User: The target is a (2Fe-2S) ferredoxin domain-containing protein from Brevundimonas.

Target sequence: MPIKTAKTEWQDVVLVCRKCTKKLKRKGFGPDQDRSLRKALKRWLKPGKGLKARVAVVETGCFDLCPKGAVVATNARTPEKLLVIAPGTDLTEIRDGLNLSDGRRRKSAATRSDPSAGPASGQTPASGPIETG

Starting nanobody, numbered sequentially: DVQLQESGGGLVQAGGSLRLSCAASGSTLSTMNVGWWRQAPGKEREFVARIYGGSDIYLADSVKGRFTISIDSAENTLALQMNRLKPEDTAVYYCFAYDGGPYWGQGTQVTVSS

Structure prediction before any mutation:
């Protein structure tokens, strides 16, 4: 078969500019501002690994938008939006700006209580009320 | 070249209040991304609140409704008003500013006893 399908459980794919990341010396994110955006997001979201992960975070080539002192990223679900993210920005704000899942495994399909985890996001319903009154 | 100095930490009973202050020199806080992070023993530093450009506020979910962040532009100080404190708010609180790089204060201890 010339083309095969490999299925994933990825709910979001975050694309992060590698060139922007390198210009910041792979720093500016996470609790001590000492991580790249990809590393900070993966460590914080704990999305799982490989094709079974909830979120994939991938460094890519240049988006042709090269801001000084910032990192360009986007969610592949909304490719028309490129975020220009200042280093020092908190990861919850970045997740919200990228419209990522808030880290809750208990989405609409099943609701289970989860013990309060440290920095795991989603203690509040980050996805607000369903649109439409 | 930004210098940050926190004050206002201390010991308080659960349900009580504290006001943290951060004095800055070498830069103007009201034009920057500035805020508060905290670190409890054995944990990584975590975000608390930030104010960008003097008016754009973002708060961690765990402190919404209890904490208020503000800037006094005349004094070039950043404040964190902490109400209805809980034991889990116990941490060293750091003033943070980003201006070409990250700047951190030395930290001020907040301890909330039950």
């Amino acid at each position: 078969m010339p083309i095969k399908t490999a299925k994933t459980e990825w709910q979001d794919v975050v694309l992060v500019c590698r060139k922007c990341t390198k210009k910041l010396k792979r720093k500016g994110f996470g609790p001590d501002q000492d991580r790249s955006l990809r590393k900070a997001l993966k460590r914080w979201l704990k999305p799982g690994k490989g094709l079974k992960a909830r979120v994939a975070v991938v460094e890519t080539g240049c988006f042709d938008l090269c801001p000084k002192g910032a990192v360009v990223a986007t969610n592949a679900r909304t490719p028309e939006k490129l975020l220009v993210i200042a280093p020092g920005t908190d990861l919850t704000e970045i997740r919200d700006g990228l419209n990522l899942s808030d880290g809750r495994r208990r989405k609409s399909a099943a609701t289970r209580s989860d013990p309060s985890a440290g920095p795991a996001s989603g203690q509040t319903p980050a996805s607000g009320p369903i649109e439409t009154g | 070249d930004v210098q940050l100095q926190e004050s206002g930490g201390g010991l308080v009973q659960a349900g009580g209040s504290l006001r943290l202050s951060c004095a800055a020199s070498g830069s103007t806080l009201s034009t920057m991304n500035v805020g508060w992070w905290r670190q409890a023993p054995g944990k990584e530093r975590e975000f608390v609140a930030r104010i960008y450009g003097g008016s754009d506020i973002y708060l961690a979910d765990s402190v919404k409704g209890r904490f208020t962040i503000s800037i006094d532009s005349a004094e070039n100080t950043l404040a964190l008003q902490m109400n209805r404190l809980k034991p889990e708010d116990t941490a060293v609180y750091y003033c943070f500013a980003y201006d070409g790089g990250p700047y951190w204060g030395q930290g001020t201890q907040v301890t909330v006893s039950s």

Expert: All structures and effects on binding here come from computation, and none is measured.

User: What does F96E do in the binder's CDR3?

Expert: It is predicted to weaken binding. Phe96 rests against the target's Gln33 and Gly88, and with glutamate there is no reliable placement of the binder. Burying a charge between these uncharged loop residues may be costly. The starting design stays.

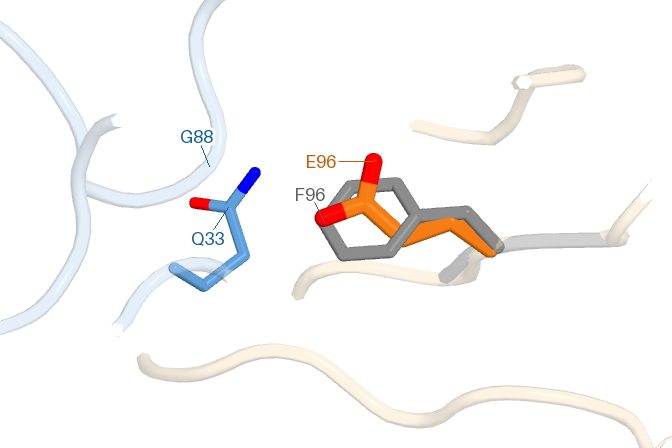
F96E is overlaid on the earlier pose near target Gln33 and Gly88, with the old side chain gray, the new one orange and target residues blue. Each close-up shows one of several predicted models, with close polar atoms joined by dashes; the discussion ignores those that don't recur across predictions.

User: What about Y58G, in CDR2?

Expert: Predicted binding is weaker, so the change is dropped. The binder's Tyr58 lies against target Thr92 and Glu93 and hydrogen-bonds to target Asp96. Glycine has no side chain to do either, which may be why the complex becomes uncertain.

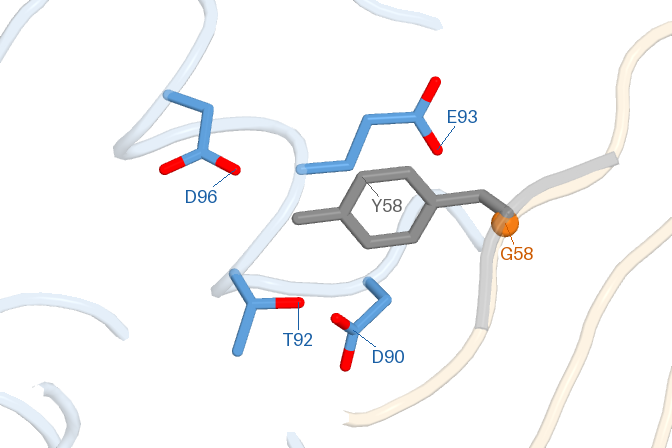
Y58G is overlaid on the earlier pose beside target Thr92, Glu93 and Asp96.

User: And Y58H at the same position?

Expert: This is expected to be a much stronger binder, and it becomes the best design so far. His58 keeps the contact with Glu93, on a target helix, but gives up Thr92 and Asp96. Elsewhere, the binder's Asn33 gains a hydrogen bond to the backbone of target Pro87 and a contact with Gly88, while binder Tyr52 meets target Ala86. The smaller polar ring may let the nanobody settle closer to that loop.

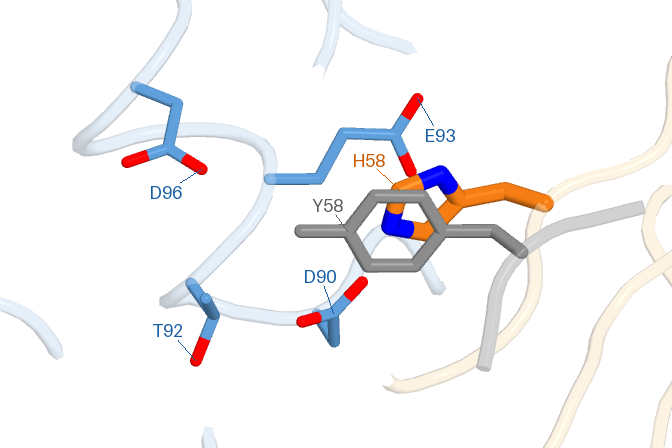
Y58H is shown with target Asp90, Thr92, Glu93 and Asp96.

User: With His58 in place, what does N33G do in CDR1?

Expert: It is predicted to be very harmful and is not kept. Glycine removes the side chain that has just engaged target Pro87 and Gly88, and no dependable pose emerges. That suggests the binder's Asn33 helps anchor this loop.

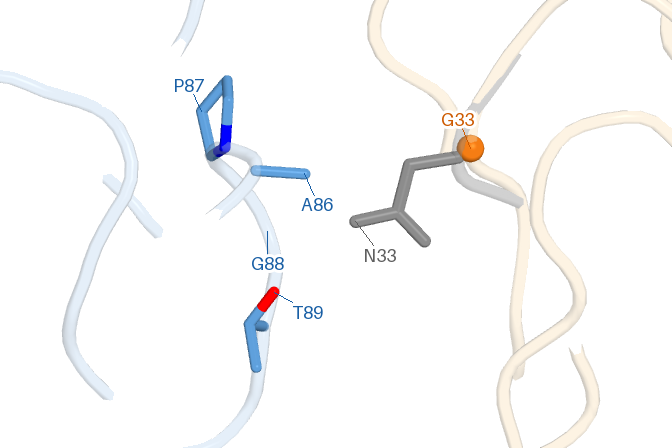
N33G is overlaid on the earlier pose next to target Ala86, Pro87, Gly88 and Thr89.

User: How does Y98T fare in CDR3?

Expert: Predicted binding is much weaker, so Tyr98 stays. The tyrosine hydrogen-bonds to the backbone of target Gly28 and touches Gly28, Gln33 and Pro87, spanning two loops. Threonine reaches only Pro87. The binder shifts, with framework Trp37 and Glu44 gaining contacts at target Gly30 and Pro31, while those with target Ala86, Gly88 and Asp90 loosen. Losing the bridge between the loops plausibly lets it slide.

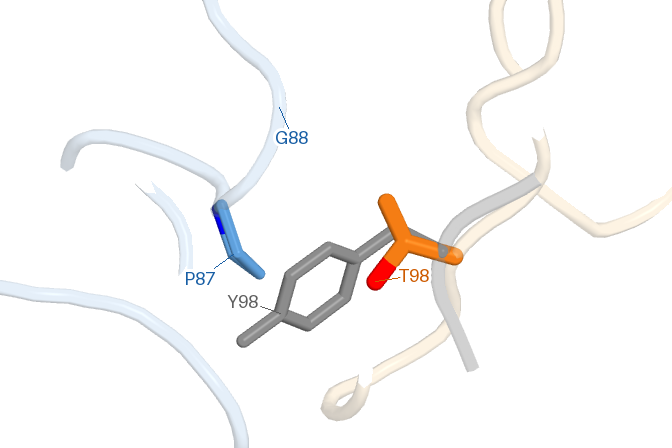
Y98T is shown near target Pro87 and Gly88, with the old binder overlaid on the new pose.

User: What happens with N33L?

Expert: It is predicted to weaken binding greatly and is set aside. Leucine is about the size of asparagine, but its side chain cannot hydrogen-bond to the backbone of target Pro87. The binder's position becomes uncertain, so filling the space does not appear to be enough.

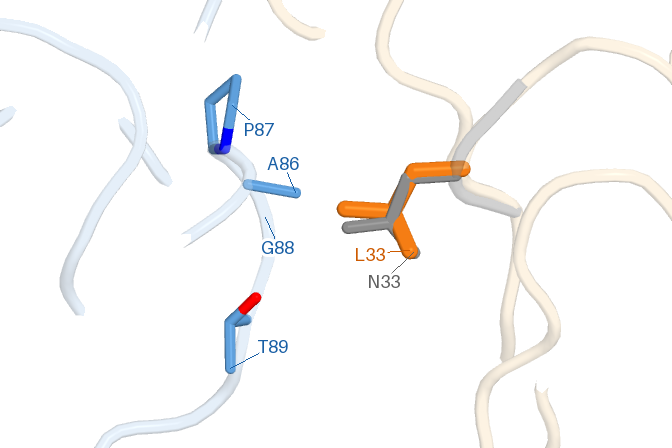
N33L is overlaid on the earlier pose by target Ala86, Pro87, Gly88 and Thr89.

User: And Y98N?

Expert: The variant is expected to be a weaker binder, and the best design so far is unchanged. In a shifted pose, Asn98 touches target Pro87 and hydrogen-bonds to target Gln33, but loses tyrosine's hold on Gly28. The new bond may partly compensate, since the predicted loss is smaller than with threonine.

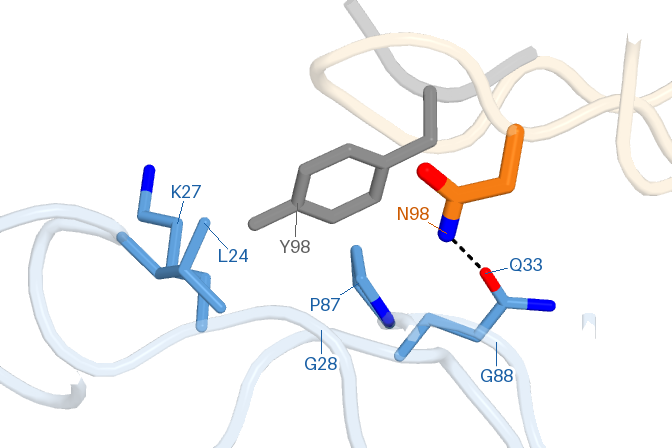
Y98N is shown among target Gly28, Gln33, Pro87 and Gly88.

User: What does N33W do?

Expert: Predicted binding is far weaker, and the binder keeps Asn33. No convincing complex forms with tryptophan, whose large ring probably fits poorly where the small amide meets target Pro87 and Gly88. Smaller, similar-sized and larger replacements have now all fared badly, pointing to a need for compact hydrogen bonding.

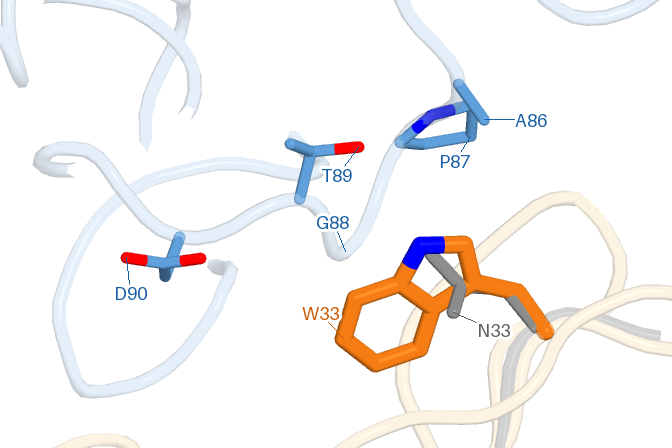
N33W is overlaid on the earlier pose against the target stretch from Ala86 to Asp90.

User: What about R50K and D56N in CDR2, together with P102L in CDR3?

Expert: The combination is predicted to be very harmful, and none of it is kept. In the best design so far, Arg50 forms a salt bridge with target Glu93, Pro102 sits against target Gln33, and Asp56 has no consistent partner. Lysine retains the charge but lacks arginine's broad hydrogen-bonding head. The variant has no reliable pose, and this step cannot show which change is responsible.

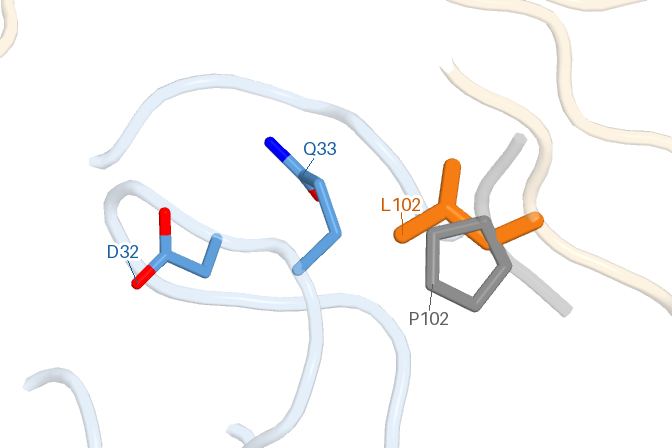
P102L is overlaid on the earlier pose near target Asp32 and Gln33.

User: How does Y98I compare?

Expert: It is expected to be a much weaker binder and is dropped. Isoleucine offers nonpolar surface, but has neither tyrosine's reach nor a group to hydrogen-bond with the backbone of target Gly28. The placement becomes uncertain. Like threonine, it branches close to the backbone, which may also suit this spot poorly.

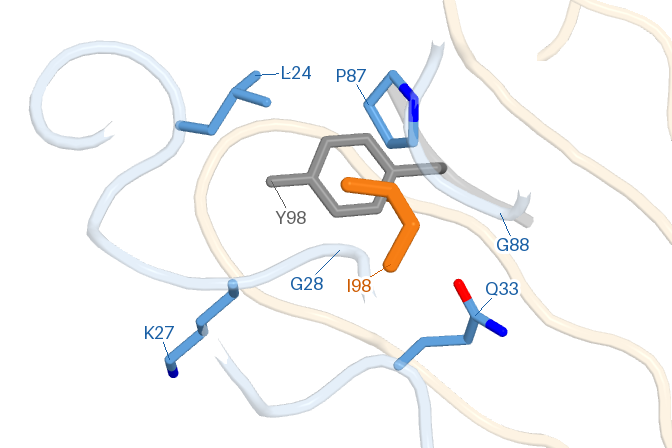
Y98I is shown with target Gly28, Gln33, Pro87 and Gly88.

User: Suppose the step combines N33E, H58Y and G101S.

Expert: Together they are predicted to weaken binding, so they are not carried forward. The binder adopts a different pose. Glu33 leaves the target's Pro87 and Gly88 to touch Pro31 and form salt bridges with Arg35 and Arg43. Tyr58 only grazes target Arg43, with the Glu93 contact gone, and Ser101 hydrogen-bonds to target Asp90 and Thr92, where glycine had no regular partner. These new bonds apparently do not repay the loss of the earlier fit, though no single change can be blamed.

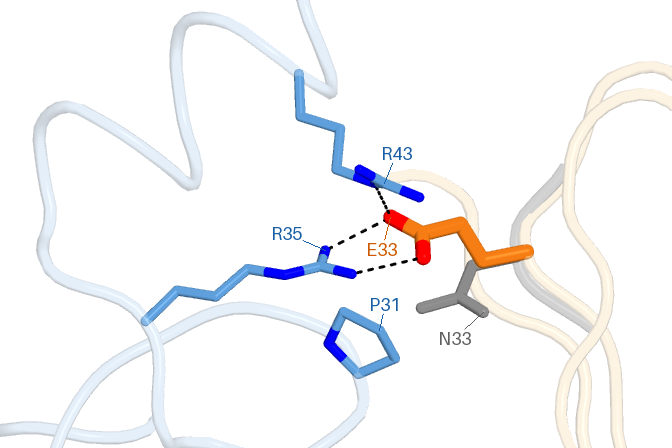
N33E is shown with target Pro31, Arg35 and Arg43, with the old binder overlaid on the new pose.

User: And H58Y with Y98S and G100D?

Expert: Predicted binding is much weaker, and all three are discarded. The step restores the bulkier ring beside target Glu93, removes the tyrosine that reaches target Gly28, and adds a charge at binder position 100, which had no lasting contact. With no dependable pose, their effects cannot be separated.

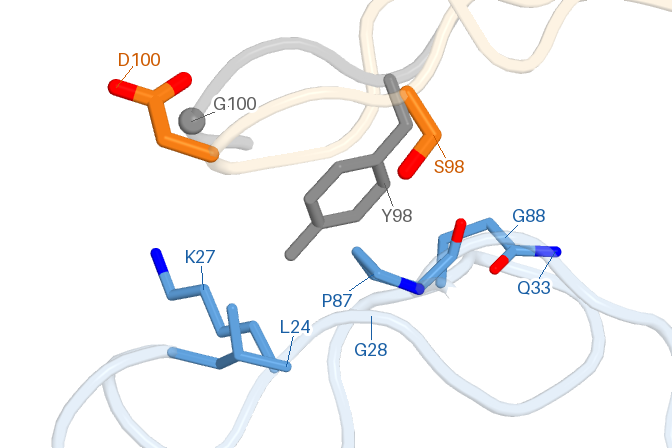
Y98S and G100D are overlaid on the earlier pose near target Gly28, Gln33 and Pro87.

User: What does F96Q do?

Expert: It is predicted to strengthen binding, and the design with His58 and Gln96 becomes the best so far. Phenylalanine only presses against target Gln33 and Gly88, whereas glutamine both touches Gln33 and hydrogen-bonds to it. That seems to outweigh the loss of Gly88 contacts from binder positions 96 and 33. Glutamate has nearly the same shape yet was predicted to be harmful in the starting design, suggesting that a neutral amide able to donate a hydrogen bond is what fits.

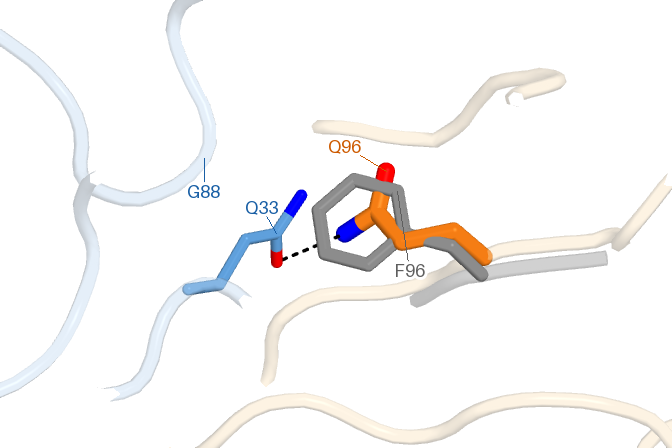
F96Q is shown with target Gln33 and Gly88.

User: From there, what about R50K, Y52F and H58M, all in CDR2?

Expert: This variant is expected to be a far weaker binder, with no trustworthy pose, and it is dropped. Arg50 and His58 both meet target Glu93, so the step alters the salt bridge while replacing a polar neighbor with methionine. Tyr52, which touches target Ala86, also loses its hydroxyl. Poorer pairing with Glu93 is a plausible cause, but it is not isolated.

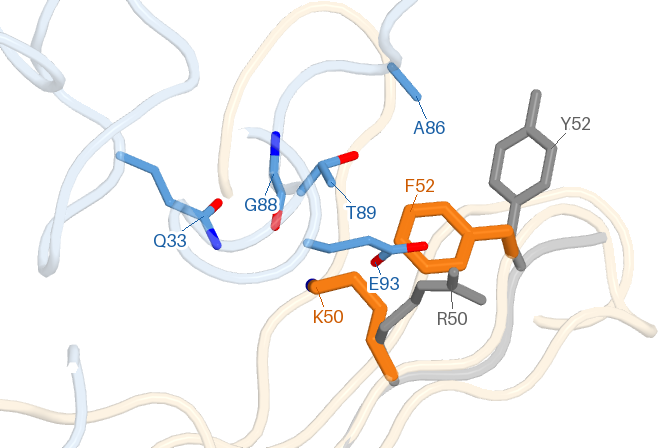
Y52F and R50K are overlaid on the earlier pose near target Ala86, Thr89 and Glu93.

User: What does P102L do alone?

Expert: It is predicted to be very harmful, so Pro102 stays. Proline lies against target Gln33, and with leucine the binder finds no clear position. Leucine might crowd this spot or alter the shape of CDR3, but the contacts do not settle why. It may also have contributed to the earlier result with R50K and D56N.

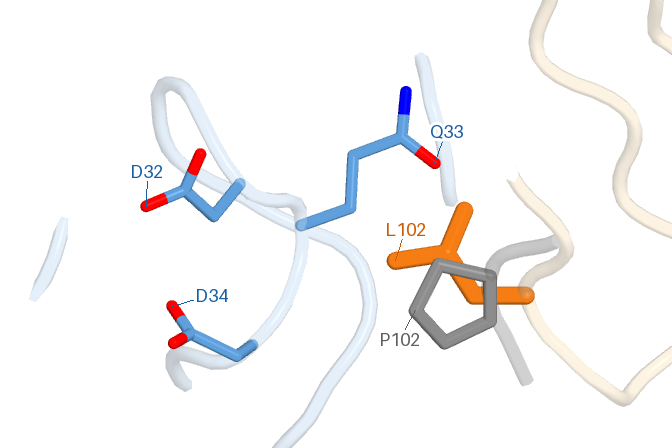
P102L is overlaid on the earlier pose beside target Asp32, Gln33 and Asp34.

User: And H58N, Y98S and P102I together?

Expert: Predicted binding is stronger, and all three are kept. Asn58 touches target Glu93 as histidine did and adds a hydrogen bond to it. Ser98 gives up target Gly28 and Gln33 but stays against Pro87 and hydrogen-bonds to its backbone. Ile102 extends beyond proline's contact with target Gln33 to reach Gly28 and Pro87. The pose shifts, and the binder's Asn33 gains a contact with target Ala86.

Ile102 thus touches the same residues that Tyr98 did. Serine may make room while isoleucine takes over the bridge between the loops, which could explain why other replacements at these positions fared poorly. That remains an inference, since none of the three changes appears alone.

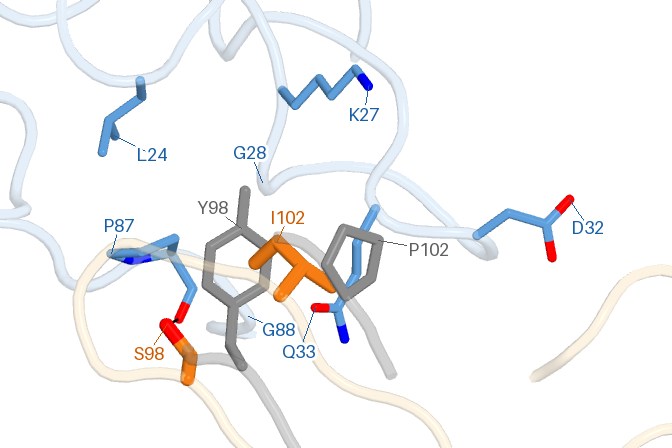
Y98S and P102I are shown among target Gly28, Gln33, Pro87 and Gly88.

User: Which design is best overall?

Expert: The one from that step, which differs from the start by Y58N, F96Q, Y98S and P102I. It is expected to be a much stronger binder, and its interface is predicted with confidence.

Its sequence is: DVQLQESGGGLVQAGGSLRLSCAASGSTLSTMNVGWWRQAPGKEREFVARIYGGSDINLADSVKGRFTISIDSAENTLALQMNRLKPEDTAVYYCQASDGGIYWGQGTQVTVSS

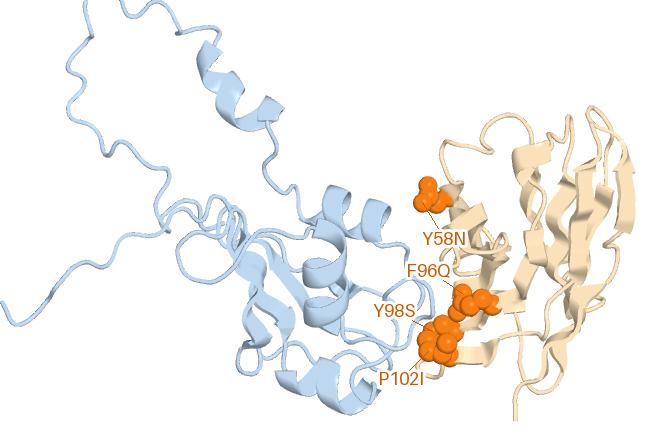
The whole final complex has the target in pale blue, the binder in pale orange and the side chains that differ from the start as orange spheres.

User: What does this target want from a binder?

Expert: The predictions favor compact, neutral hydrogen-bonding side chains at several positions. Binder Asn33 bonds to the target's Pro87 backbone and Thr89, Gln96 pairs with target Gln33, and asparagine or histidine at binder position 58 meets target Glu93, alongside the salt bridge from Arg50. They also favor a side chain spanning target Gly28, Gln33 and Pro87, either Tyr98 or Ile102 accompanied by Ser98.

The framework supplies the rest, although it is never varied. Its Trp37, Phe47 and Trp104 cover target Pro31, Asp32, Gln33 and Asp90, while Glu44 touches Pro31 and Arg45 forms a salt bridge with Asp32.

In the binder, the predictions argue against glycine or large nonpolar residues at 33, glycine at 58, a negative charge at 96, leucine at 102, and replacing Tyr98 with nothing to cover its contacts. Lysine at 50 appears only in combinations predicted to be harmful, so arginine is the safer choice.